The nanobody in this study covered a helical face of a hemerythrin-like domain-containing protein from Arhodomonas sp. KWT. Leucines and valines formed a nonpolar strip along that face, bordered by histidines, arginines and a run of acidic side chains. All structures and binding effects described here were computed, and none was measured.

Target sequence: MGFLHQLREEQAAIRERLDALERGLAAFHAADHPDARALHDDTLALVQALLPHHVHETQALARCLAAHEGNGRAEALRRAAERVLECGQALLEQLEDIEEDIVIPRDRLPTLGERFITVTREQLRREEQELLDAAEDTLSAGEWRRLAKSHTGATADRG

Starting nanobody sequence: QVQLVESGGGLAKPGGSLRLSCVATGTDIILNGAGWYRQAPGKDRELVAEISPFDKINYADSVKGRFTISRDDAKNAVYLQMSDLKSEDTAVYYCNIRNSFILSKRLPNIDYWGQGTRVTVSS

The two are predicted to dock like this:
């Protein structure tokens, strides 16, 4: 219950940020005097949200599911999440280049932006439609309670 | 503040085993790159093993097949299982955590080191 609710809230927040990023890229492309700083901020915030979402989700759910079905799904999800973050990193680097007035090809930012948004939306779809369905069909009530405990505010700060 | 505390070093015979531990506070190991480095007397510090947030592992050629890096997210720890120890493994071993995935000029540079734990392999 708690783990799924929090996971779905994270997914919804990430989708909202992706929608905003997509609108920001379109506005940047249309602007007479485009400013990359807002896109950079939005992309950084999105990548910072994606890393813990994917790493925690991948490791926690994947470990639980792997005990029941083996590692195949866990490895596929891990590789997909890594690709999402690689695409986000590439977009960040391009935005930093633009802020430093480095000359780039005209279509590179739209290409990197579209790629990042596309792979991220596909990963969220797979989480929702494949990973969560498998987990709901497979995990015991005890396993769900343990996942919820490890991802509540009671264990959030290891610092 | 970030603190890294290594333990598990000591004296071993050739062919023996040791397990090094590194426990972190002030940062989450799962979100960063973590690794083990070593420095033998009179030599430069060198990479032994490293692990990424997505469990991509890299070993120095000299330890492949003998050492295993792992981590325990619940304990916020990274480990180095050392087997088939040789005299050339004698060194001070250091735990390191650094940014290995998200690199941005707008983020703090993370590069933290422990104080080291000594490993001596001798007959």
């Amino acid at each position: 219950m708690g783990f799924l609710h929090q996971l779905r809230e994270e997914q919804a927040a990430i989708r909202e940020r992706l929608d905003a990023l997509e609108r920001g890229l379109a506005a940047f492309h249309a602007a007479d005097h485009p400013d990359a700083r807002a896109l950079h901020d939005d992309t950084l915030a999105l990548v910072q949200a994606l890393l813990p979402h994917h790493v925690h989700e991948t490791q926690a759910l994947a470990r639980c599911l792997a005990a029941h079905e083996g590692n195949g799904r866990a490895e596929a999800l891990r590789r997909a999440a890594e690709r999402v973050l690689e695409c986000g990193q590439a977009l960040l680097e391009q935005l930093e280049d633009i802020e430093e007035d480095i000359v780039i090809p005209r279509d590179r930012l739209p290409t990197l932006g579209e790629r990042f948004i596309t792979v991220t939306r596909e990963q969220l779809r797979r989480e929702e439609q494949e990973l969560l369905d498998a987990a709901e069909d497979t995990l015991s009530a005890g396993e769900w309670r343990r996942l919820a405990k490890s991802h509540t505010g009671a264990t959030a700060d290891r610092g | 503040q970030v603190q890294l505390v290594e333990s598990g070093g000591g004296l071993a015979k050739p062919g023996g085993s040791l397990r090094l531990s590194c426990v972190a506070t002030g940062t989450d190991i799962i979100l960063n790159g973590a690794g083990w480095y070593r420095q033998a007397p009179g030599k430069d510090r060198e990479l032994v093993a490293e692990i990424s947030p997505f469990d991509k592992i890299n070993y120095a050629d000299s330890v492949k097949g003998r050492f295993t890096i792992s981590r325990d997210d619940a304990k916020n720890a990274v480990y180095l299982q050392m087997s088939d120890l040789k005299s050339e493994d004698t060194a001070v071993y250091y735990c390191n955590i650094r940014n290995s995935f998200i690199l941005s000029k707008r983020l703090p540079n993370i590069d933290y080191w422990g104080q080291g734990t000594r490993v001596t392999v001798s007959s």

Residues are numbered sequentially along each chain, not by an antibody convention. Every edit was made in the nanobody, and each mutant was built from and compared with the parent sequence, the best design up to that point.

The first mutant, Phe54→Thr + Asp55→Asn, altered CDR2. Phe54 had lain against the target's Leu51, Val55, Arg78, Ala81, Glu82 and Leu85, while Asp55 formed a salt bridge with Arg78. The calculation strongly disfavored the pair and gave no reliable binding geometry. Removing a broad nonpolar ring and a complementary charge together may have left the loop with little grip.

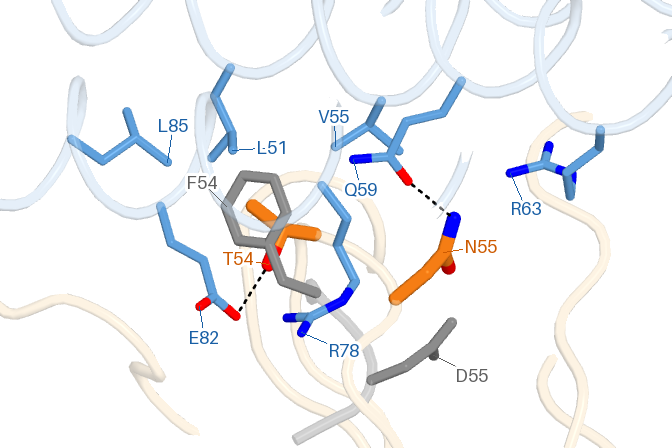
Phe54→Thr + Asp55→Asn near target Leu51, Arg78 and Leu85, with old side chains in gray, new ones in orange and target residues in blue. Here and below, any dashes link polar atoms that lie close in one sampled model; a bond that most other predictions lack is treated as absent in the text.

Phe54→Arg + Leu103→Phe changed the same ring along with a CDR3 residue whose backbone hydrogen-bonded to the target's Gln89. This mutant scored far below the parent sequence and could not be placed with confidence. An arginine would plausibly be ill suited to a partly nonpolar site beside the target's Arg78, although the second edit may have contributed.

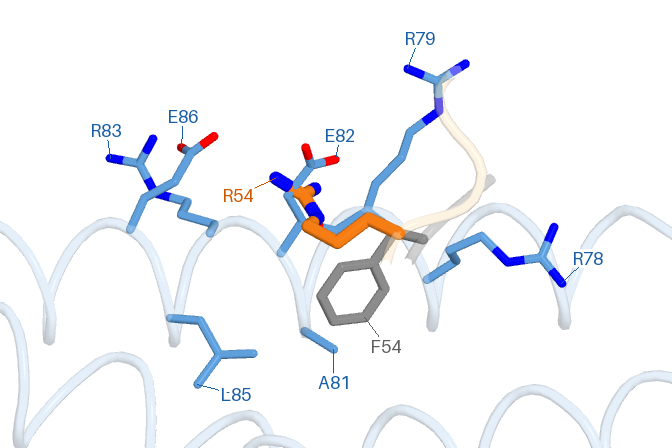
Phe54→Arg, overlaid on the parent's pose, near target Arg78, Glu82 and Leu85.

Phe101→Met + Arg106→Tyr lay wholly in CDR3. Phe101 had rested on the target's Glu82 and Leu85. Arg106 had touched Leu44, hydrogen-bonded to His40 and formed salt bridges with Asp41 and Glu99. The mutant was disfavored, and its position on the target was uncertain. Tyrosine carries no positive charge, so the loss of those bridges was one possible cause.

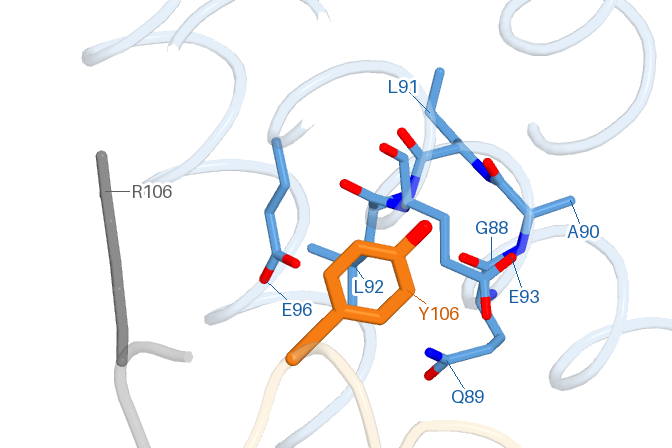
Arg106→Tyr, overlaid on the parent's pose, near target Gln89, Leu92 and Glu96.

In Phe54→Trp + Ser104→Glu, the CDR2 ring over the target's Leu51 and Leu85 was enlarged, and a serine that hydrogen-bonded to the target's Glu96 was replaced. The result scored far below the parent sequence, with no dependable model of the complex. Glutamate might have been repelled by Glu96, or the indole might have been too large for its site.

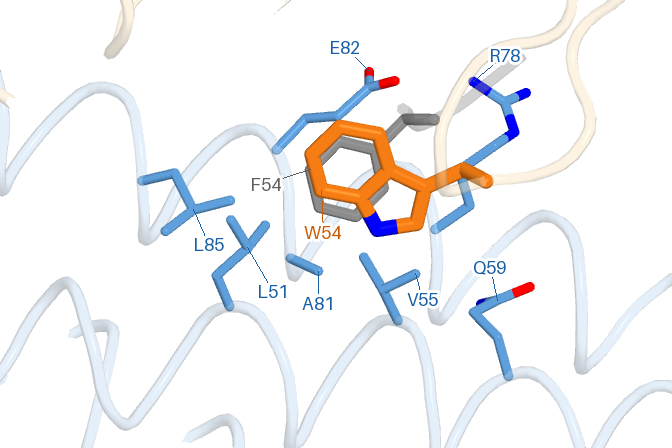
Phe54→Trp among target Leu51, Val55, Arg78 and Leu85.

The single edit Ile30→Ser replaced a CDR1 side chain that leaned on the target's Val55 and His56. The calculation favored it, and this mutant became the parent sequence. Ser30 hydrogen-bonded to Arg158, near the target's C-terminus, and the nanobody's Asp28 settled against the same arginine. Farther away, Phe101 reached the target's Glu86 and Arg106 its Arg37. A small hydroxyl-bearing residue probably suited this polar rim better than a branched hydrocarbon.

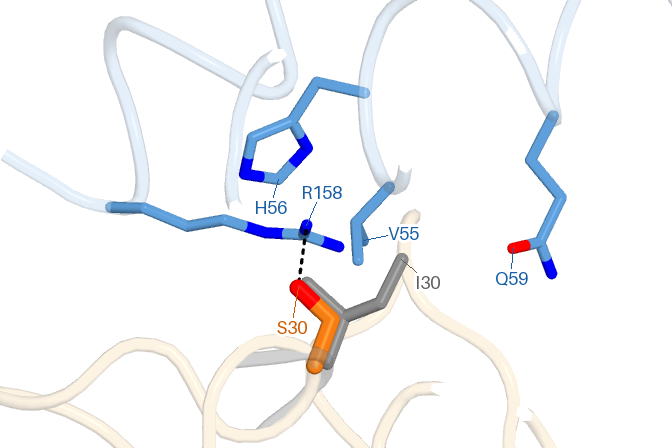
Ile30→Ser near target Val55, His56 and Arg158.

Phe101→Tyr added a hydroxyl to the ring that now touched the target's Glu82, Leu85 and Glu86. It scored level with the parent sequence and was not kept. Tyr101 hydrogen-bonded to Glu82 and stayed on Leu85, but the Glu86 contact disappeared, as did a salt bridge from the nanobody's Asp28 to the target's Arg158. Gains and losses may simply have cancelled.

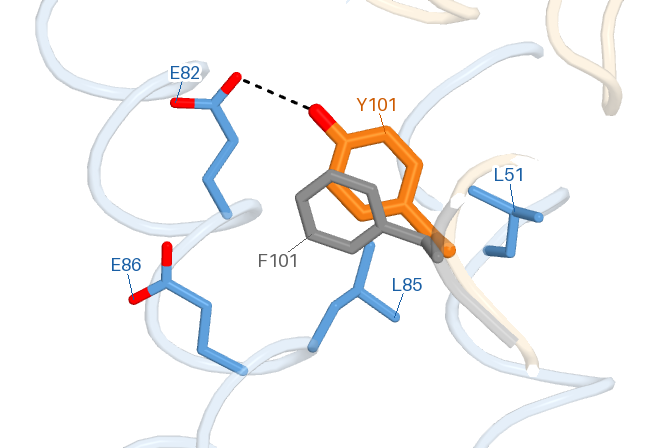
Phe101→Tyr beside target Glu82, Leu85 and Glu86.

Leu31→Tyr changed a CDR1 residue seated on the target's Leu51, Pro52 and Val55. This mutant scored below the parent sequence. The tyrosine kept Leu51 and Pro52 but traded Val55 for His56, to which it hydrogen-bonded, while the nanobody's Asp28 lost its own bond to that histidine. The new bond thus appeared only to replace an existing one, and compact leucine probably fitted the nonpolar patch better.

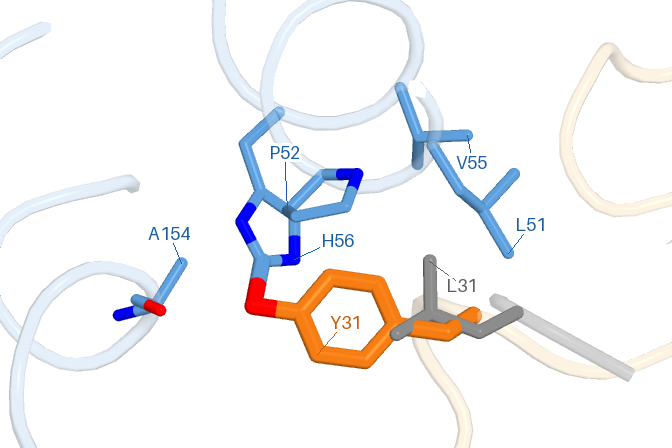
Leu31→Tyr near target Leu51, Pro52, Val55 and His56.

Ile102→Leu + Leu103→Ile + Ser104→Met + Arg106→Ile remodelled much of CDR3. Ile102 had packed against the target's Val47 and Leu51, and the other three residues had supplied polar links to Gln89, Glu96, His40, Asp41 and Glu99. The calculation disfavored the combination by a wide margin and did not settle on a binding mode. Nonpolar side chains at 104 and 106 could not have maintained their predecessors' bonds, which offered a likely explanation.

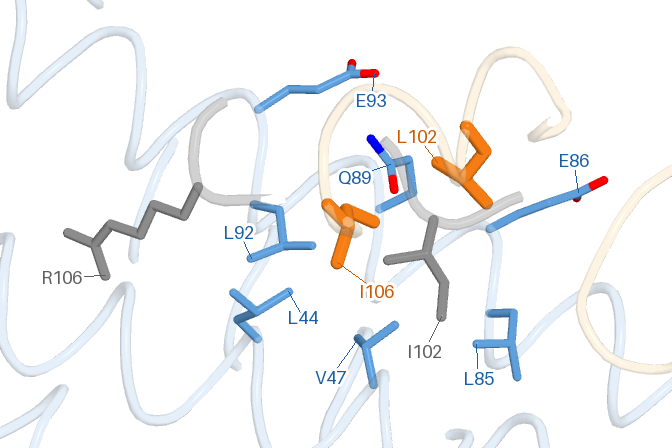
Arg106→Ile and Ile102→Leu, overlaid on the parent's pose, near target Leu44, Val47, Leu85 and Leu92.

Leu103→Asn changed only the residue whose backbone bonded to the target's Gln89. The calculation was essentially indifferent, and the parent sequence stood. Asn103 made the same hydrogen bond. Because that bond came from the main chain, the position could apparently accept a quite different side chain.

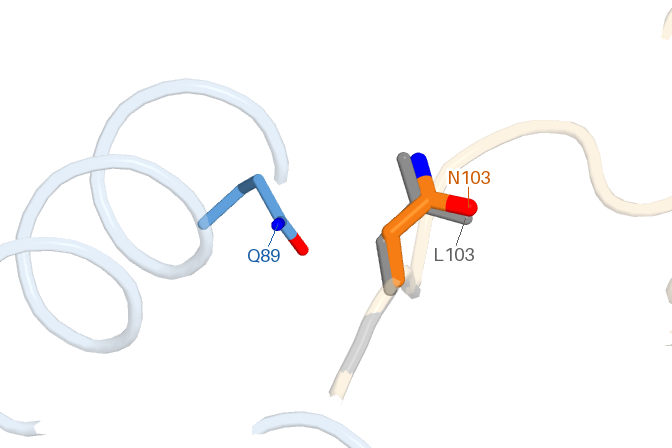
Leu103→Asn beside target Gln89.

Leu31→Met + Phe54→Gln altered two residues that shared the target's Leu51, with Leu31 also covering Pro52 and Val55 and Phe54 reaching Ala81 and Leu85. The mutant scored far below the parent sequence and had no well-defined position. Flexible chains, one of them polar, presumably covered this nonpolar surface less well.

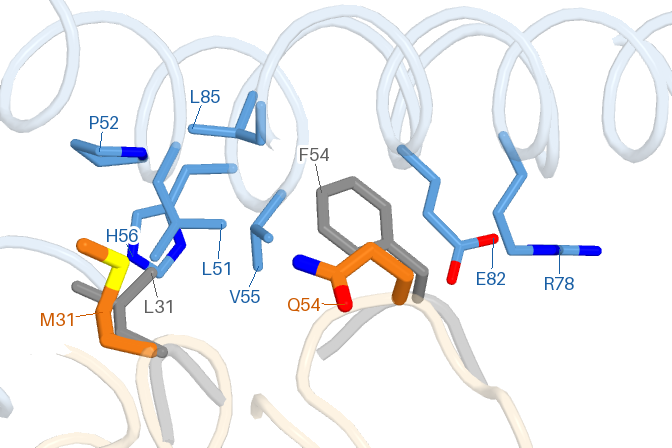
Phe54→Gln and Leu31→Met, overlaid on the parent's pose, near target Leu51, Pro52, Val55 and Leu85.

Leu31→Gln + Ile102→Phe also involved two neighbors of the target's Leu51, the first extending to Pro52 and Val55 and the second to Val47. Heavily disfavored by the calculation, it yielded no trustworthy complex. An amide on the nonpolar strip or a ring too bulky for the isoleucine's place could have been responsible.

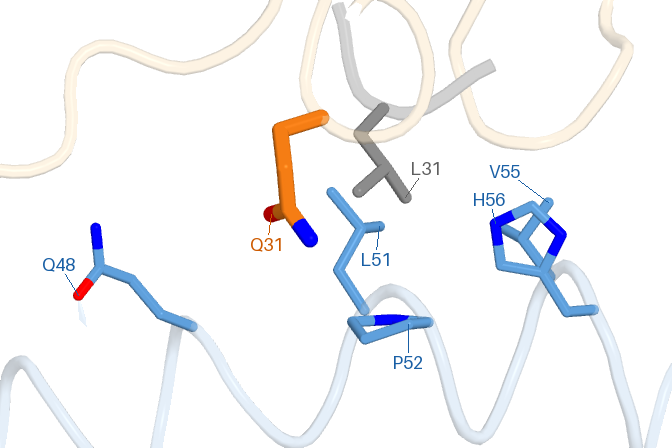
Leu31→Gln near target Leu51, Pro52 and Val55.

Phe101→Gln + Arg106→Glu replaced the ring lying by the target's Leu85 and reversed the charge that paired with its Asp41 and Glu99. This mutant fell far below the parent sequence, and no binding geometry could be assigned. Repulsion between the new glutamate and those carboxylates was a reasonable suspect, though the ring was lost at the same time.

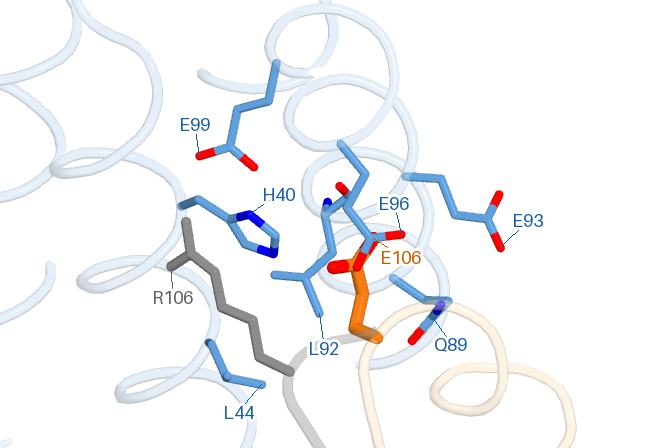
Arg106→Glu, overlaid on the parent's pose, near target His40, Glu96 and Glu99.

Leu107→Phe enlarged a CDR3 side chain whose only partner was the target's Leu44. The calculation strongly disfavored it and no longer placed the nanobody with confidence. So modest a contact did not explain so large an effect. The rigid ring may have crowded the interface or disturbed the shape of the loop.

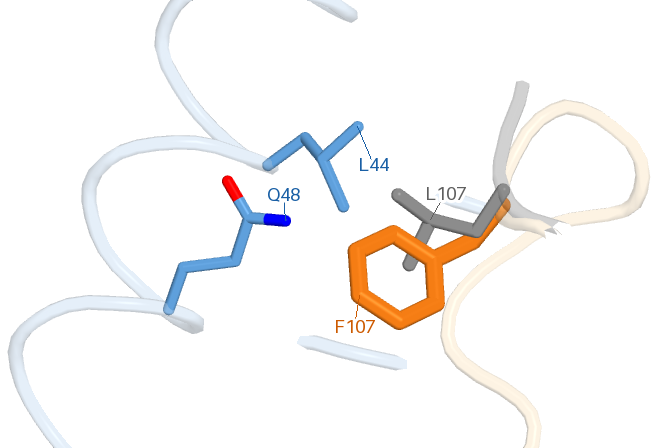
Leu107→Phe near target Leu44 and Gln48.

In Ser30→Trp + Phe54→Tyr, the serine had been bonded to the target's Arg158, and the phenylalanine had touched Leu51, His54, Arg78, Ala81, Glu82 and Leu85. The mutant scored far below the parent sequence. Trp30 lay on the target's Pro52 and His56, and the nanobody's Asp28 lost its links to His56 and Arg158. Tyr54 retained the target's Arg78, Glu82 and Leu85 but left Leu51, His54 and Ala81. Bulk at the rim and a hydroxyl in a nonpolar site may each have spoiled the fit.

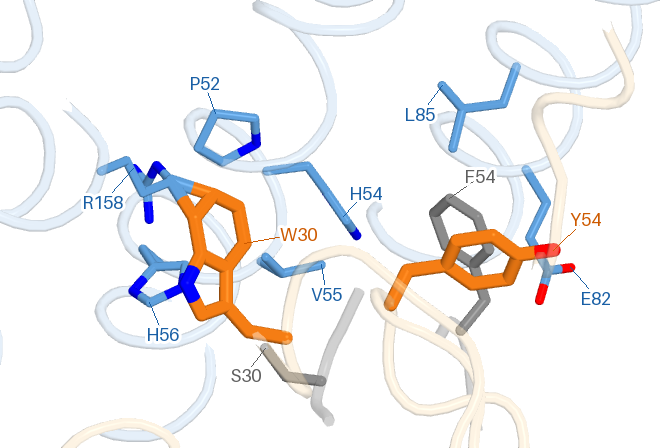
Phe54→Tyr and Ser30→Trp near target Pro52, His56, Leu85 and Arg158.

The next mutant carried Ile29→Leu + Asn99→Gln + Leu103→Arg + Lys105→Arg. The first two residues had no persistent contact with the target, and Leu103 had its backbone bond to Gln89. Lys105 had a backbone bond to the target's Glu96 and a salt bridge with Glu100. The mutant scored above the parent sequence and replaced it, carrying all four edits forward.

Both backbone bonds survived. Arg103 added a salt bridge to the target's Glu93, and Arg105 bridged both Glu96 and Glu100, while Leu29 and Gln99 still made no lasting contact. The nanobody's Phe101 shifted from the target's Leu85 to Leu51, and Asp28 released Arg158. Guanidinium groups can engage carboxylates from several directions and probably suited this acidic stretch, although no edit was tested alone.

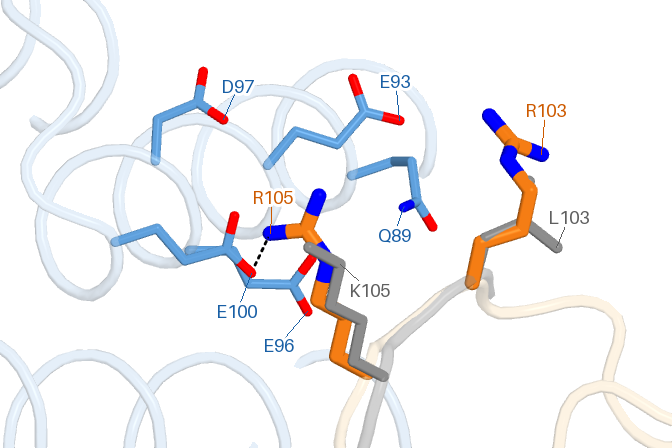
Lys105→Arg and Leu103→Arg facing target Gln89, Glu93, Glu96 and Glu100.

Phe54→Pro + Arg103→Ser exchanged the ring on the target's Leu51, Ala81 and Leu85 and the arginine paired with its Glu93. The calculation disfavored this mutant sharply, leaving its placement unresolved. Proline offers much less surface and constrains the backbone. Since position 103 had already tolerated a small polar residue in an earlier parent, the proline was the likelier cause.

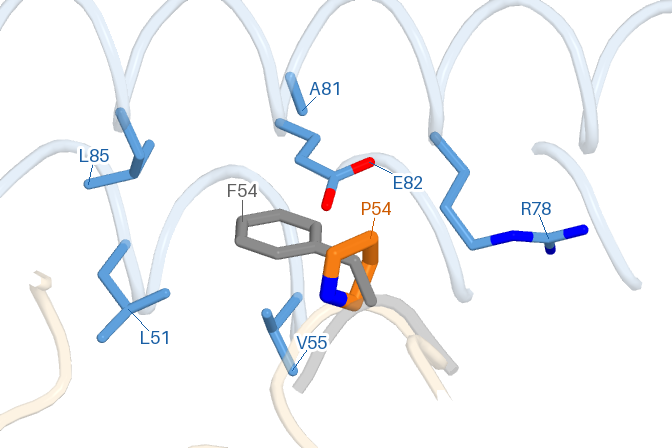
Phe54→Pro, overlaid on the parent's pose, near target Leu51, Ala81 and Leu85.

Lys56→Arg + Phe101→Tyr changed a CDR2 lysine that only grazed the target's Glu82 and the ring that now rested on Leu51. It was favored by the calculation and became the parent sequence. Arg56 formed a salt bridge with the target's Glu82, despite the nearby positive charge of Arg79, and Tyr101 stayed on Leu51. The nanobody's Arg105 gained a bridge to the target's Asp97, while Arg103 lost its bridge to Glu93. The tyrosine had been neutral on its own, which pointed toward Arg56, but that comparison came from a different parent.

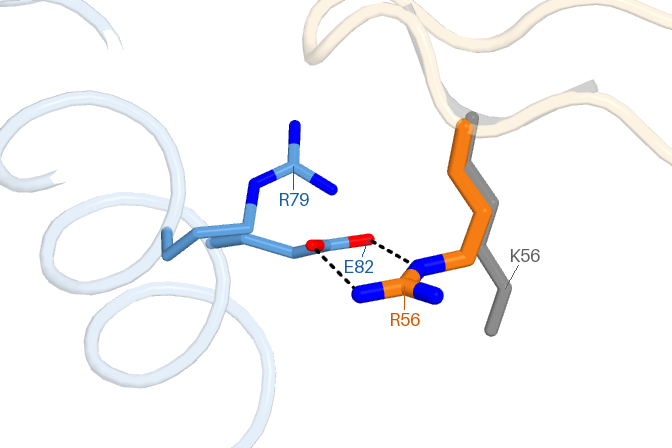
Lys56→Arg near target Arg79 and Glu82.

Asp55→Gln + Arg56→His + Ser104→Leu + Arg105→Val involved two loops. In CDR2, the old residues had paired with the target's Arg78 and Glu82. In CDR3, Ser104 had hydrogen-bonded to the target's His40 and Glu96, and Arg105 had bridged Glu96, Asp97 and Glu100. The mutant scored far below the parent sequence, with no credible binding mode. Stripping complementary charges from both loops probably accounted for much of the loss.

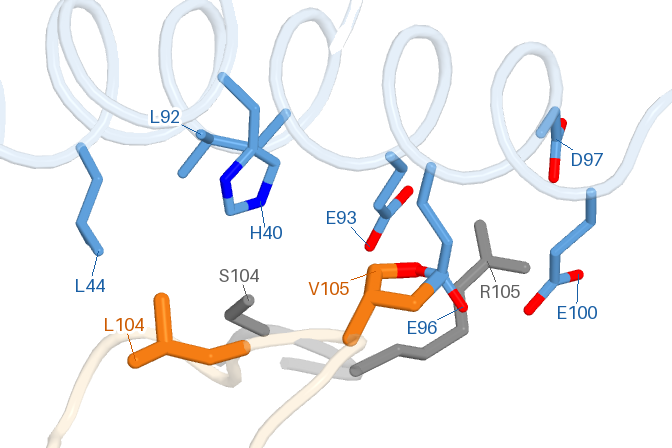
Arg105→Val and Ser104→Leu near target His40, Glu96, Asp97 and Glu100.

The best design was therefore the mutant that introduced Arg56 and Tyr101. Relative to the start, it carried Ile29→Leu + Ile30→Ser + Lys56→Arg + Asn99→Gln + Phe101→Tyr + Leu103→Arg + Lys105→Arg. It scored far above the starting nanobody, and its interface was predicted with confidence.

Final nanobody sequence: QVQLVESGGGLAKPGGSLRLSCVATGTDLSLNGAGWYRQAPGKDRELVAEISPFDRINYADSVKGRFTISRDDAKNAVYLQMSDLKSEDTAVYYCNIRQSYIRSRRLPNIDYWGQGTRVTVSS

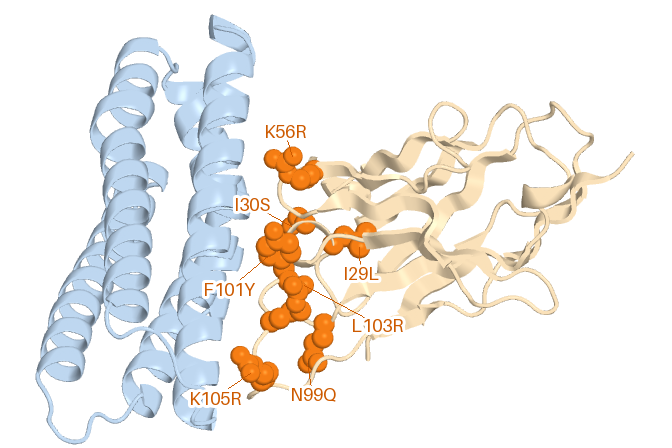
The final complex, with the target in pale blue, the nanobody in pale orange and side chains that differ from the start as orange spheres.

The predictions favored a nonpolar center on the binder, with Leu31, Phe54, Ile102 and an aromatic ring at 101 gathered around the target's Leu51, and Leu107 on its Leu44. Size appeared to matter, since larger rings at 31 and 107 were disfavored as single edits. Every mutant that replaced Phe54 scored far lower, though each also carried another edit.

Around that center, the predictions favored polar groups matched to their neighbors. A small serine suited binder position 30, and in the final model both it and Asp28 bonded to the target's His56. The binder's Asp55 paired with the target's Arg78, Arg56 with Glu82, and Arg105 and Arg106 with the acidic run from Glu96 to Glu100. Ser104 bonded to the target's His40 and Glu96, while position 103 held Gln89 through its backbone and tolerated several side chains. The changes to avoid, judged largely from combined edits, were extra bulk or polarity on the nonpolar strip and acidic or nonpolar side chains at binder positions 104 to 106, facing the target's carboxylates.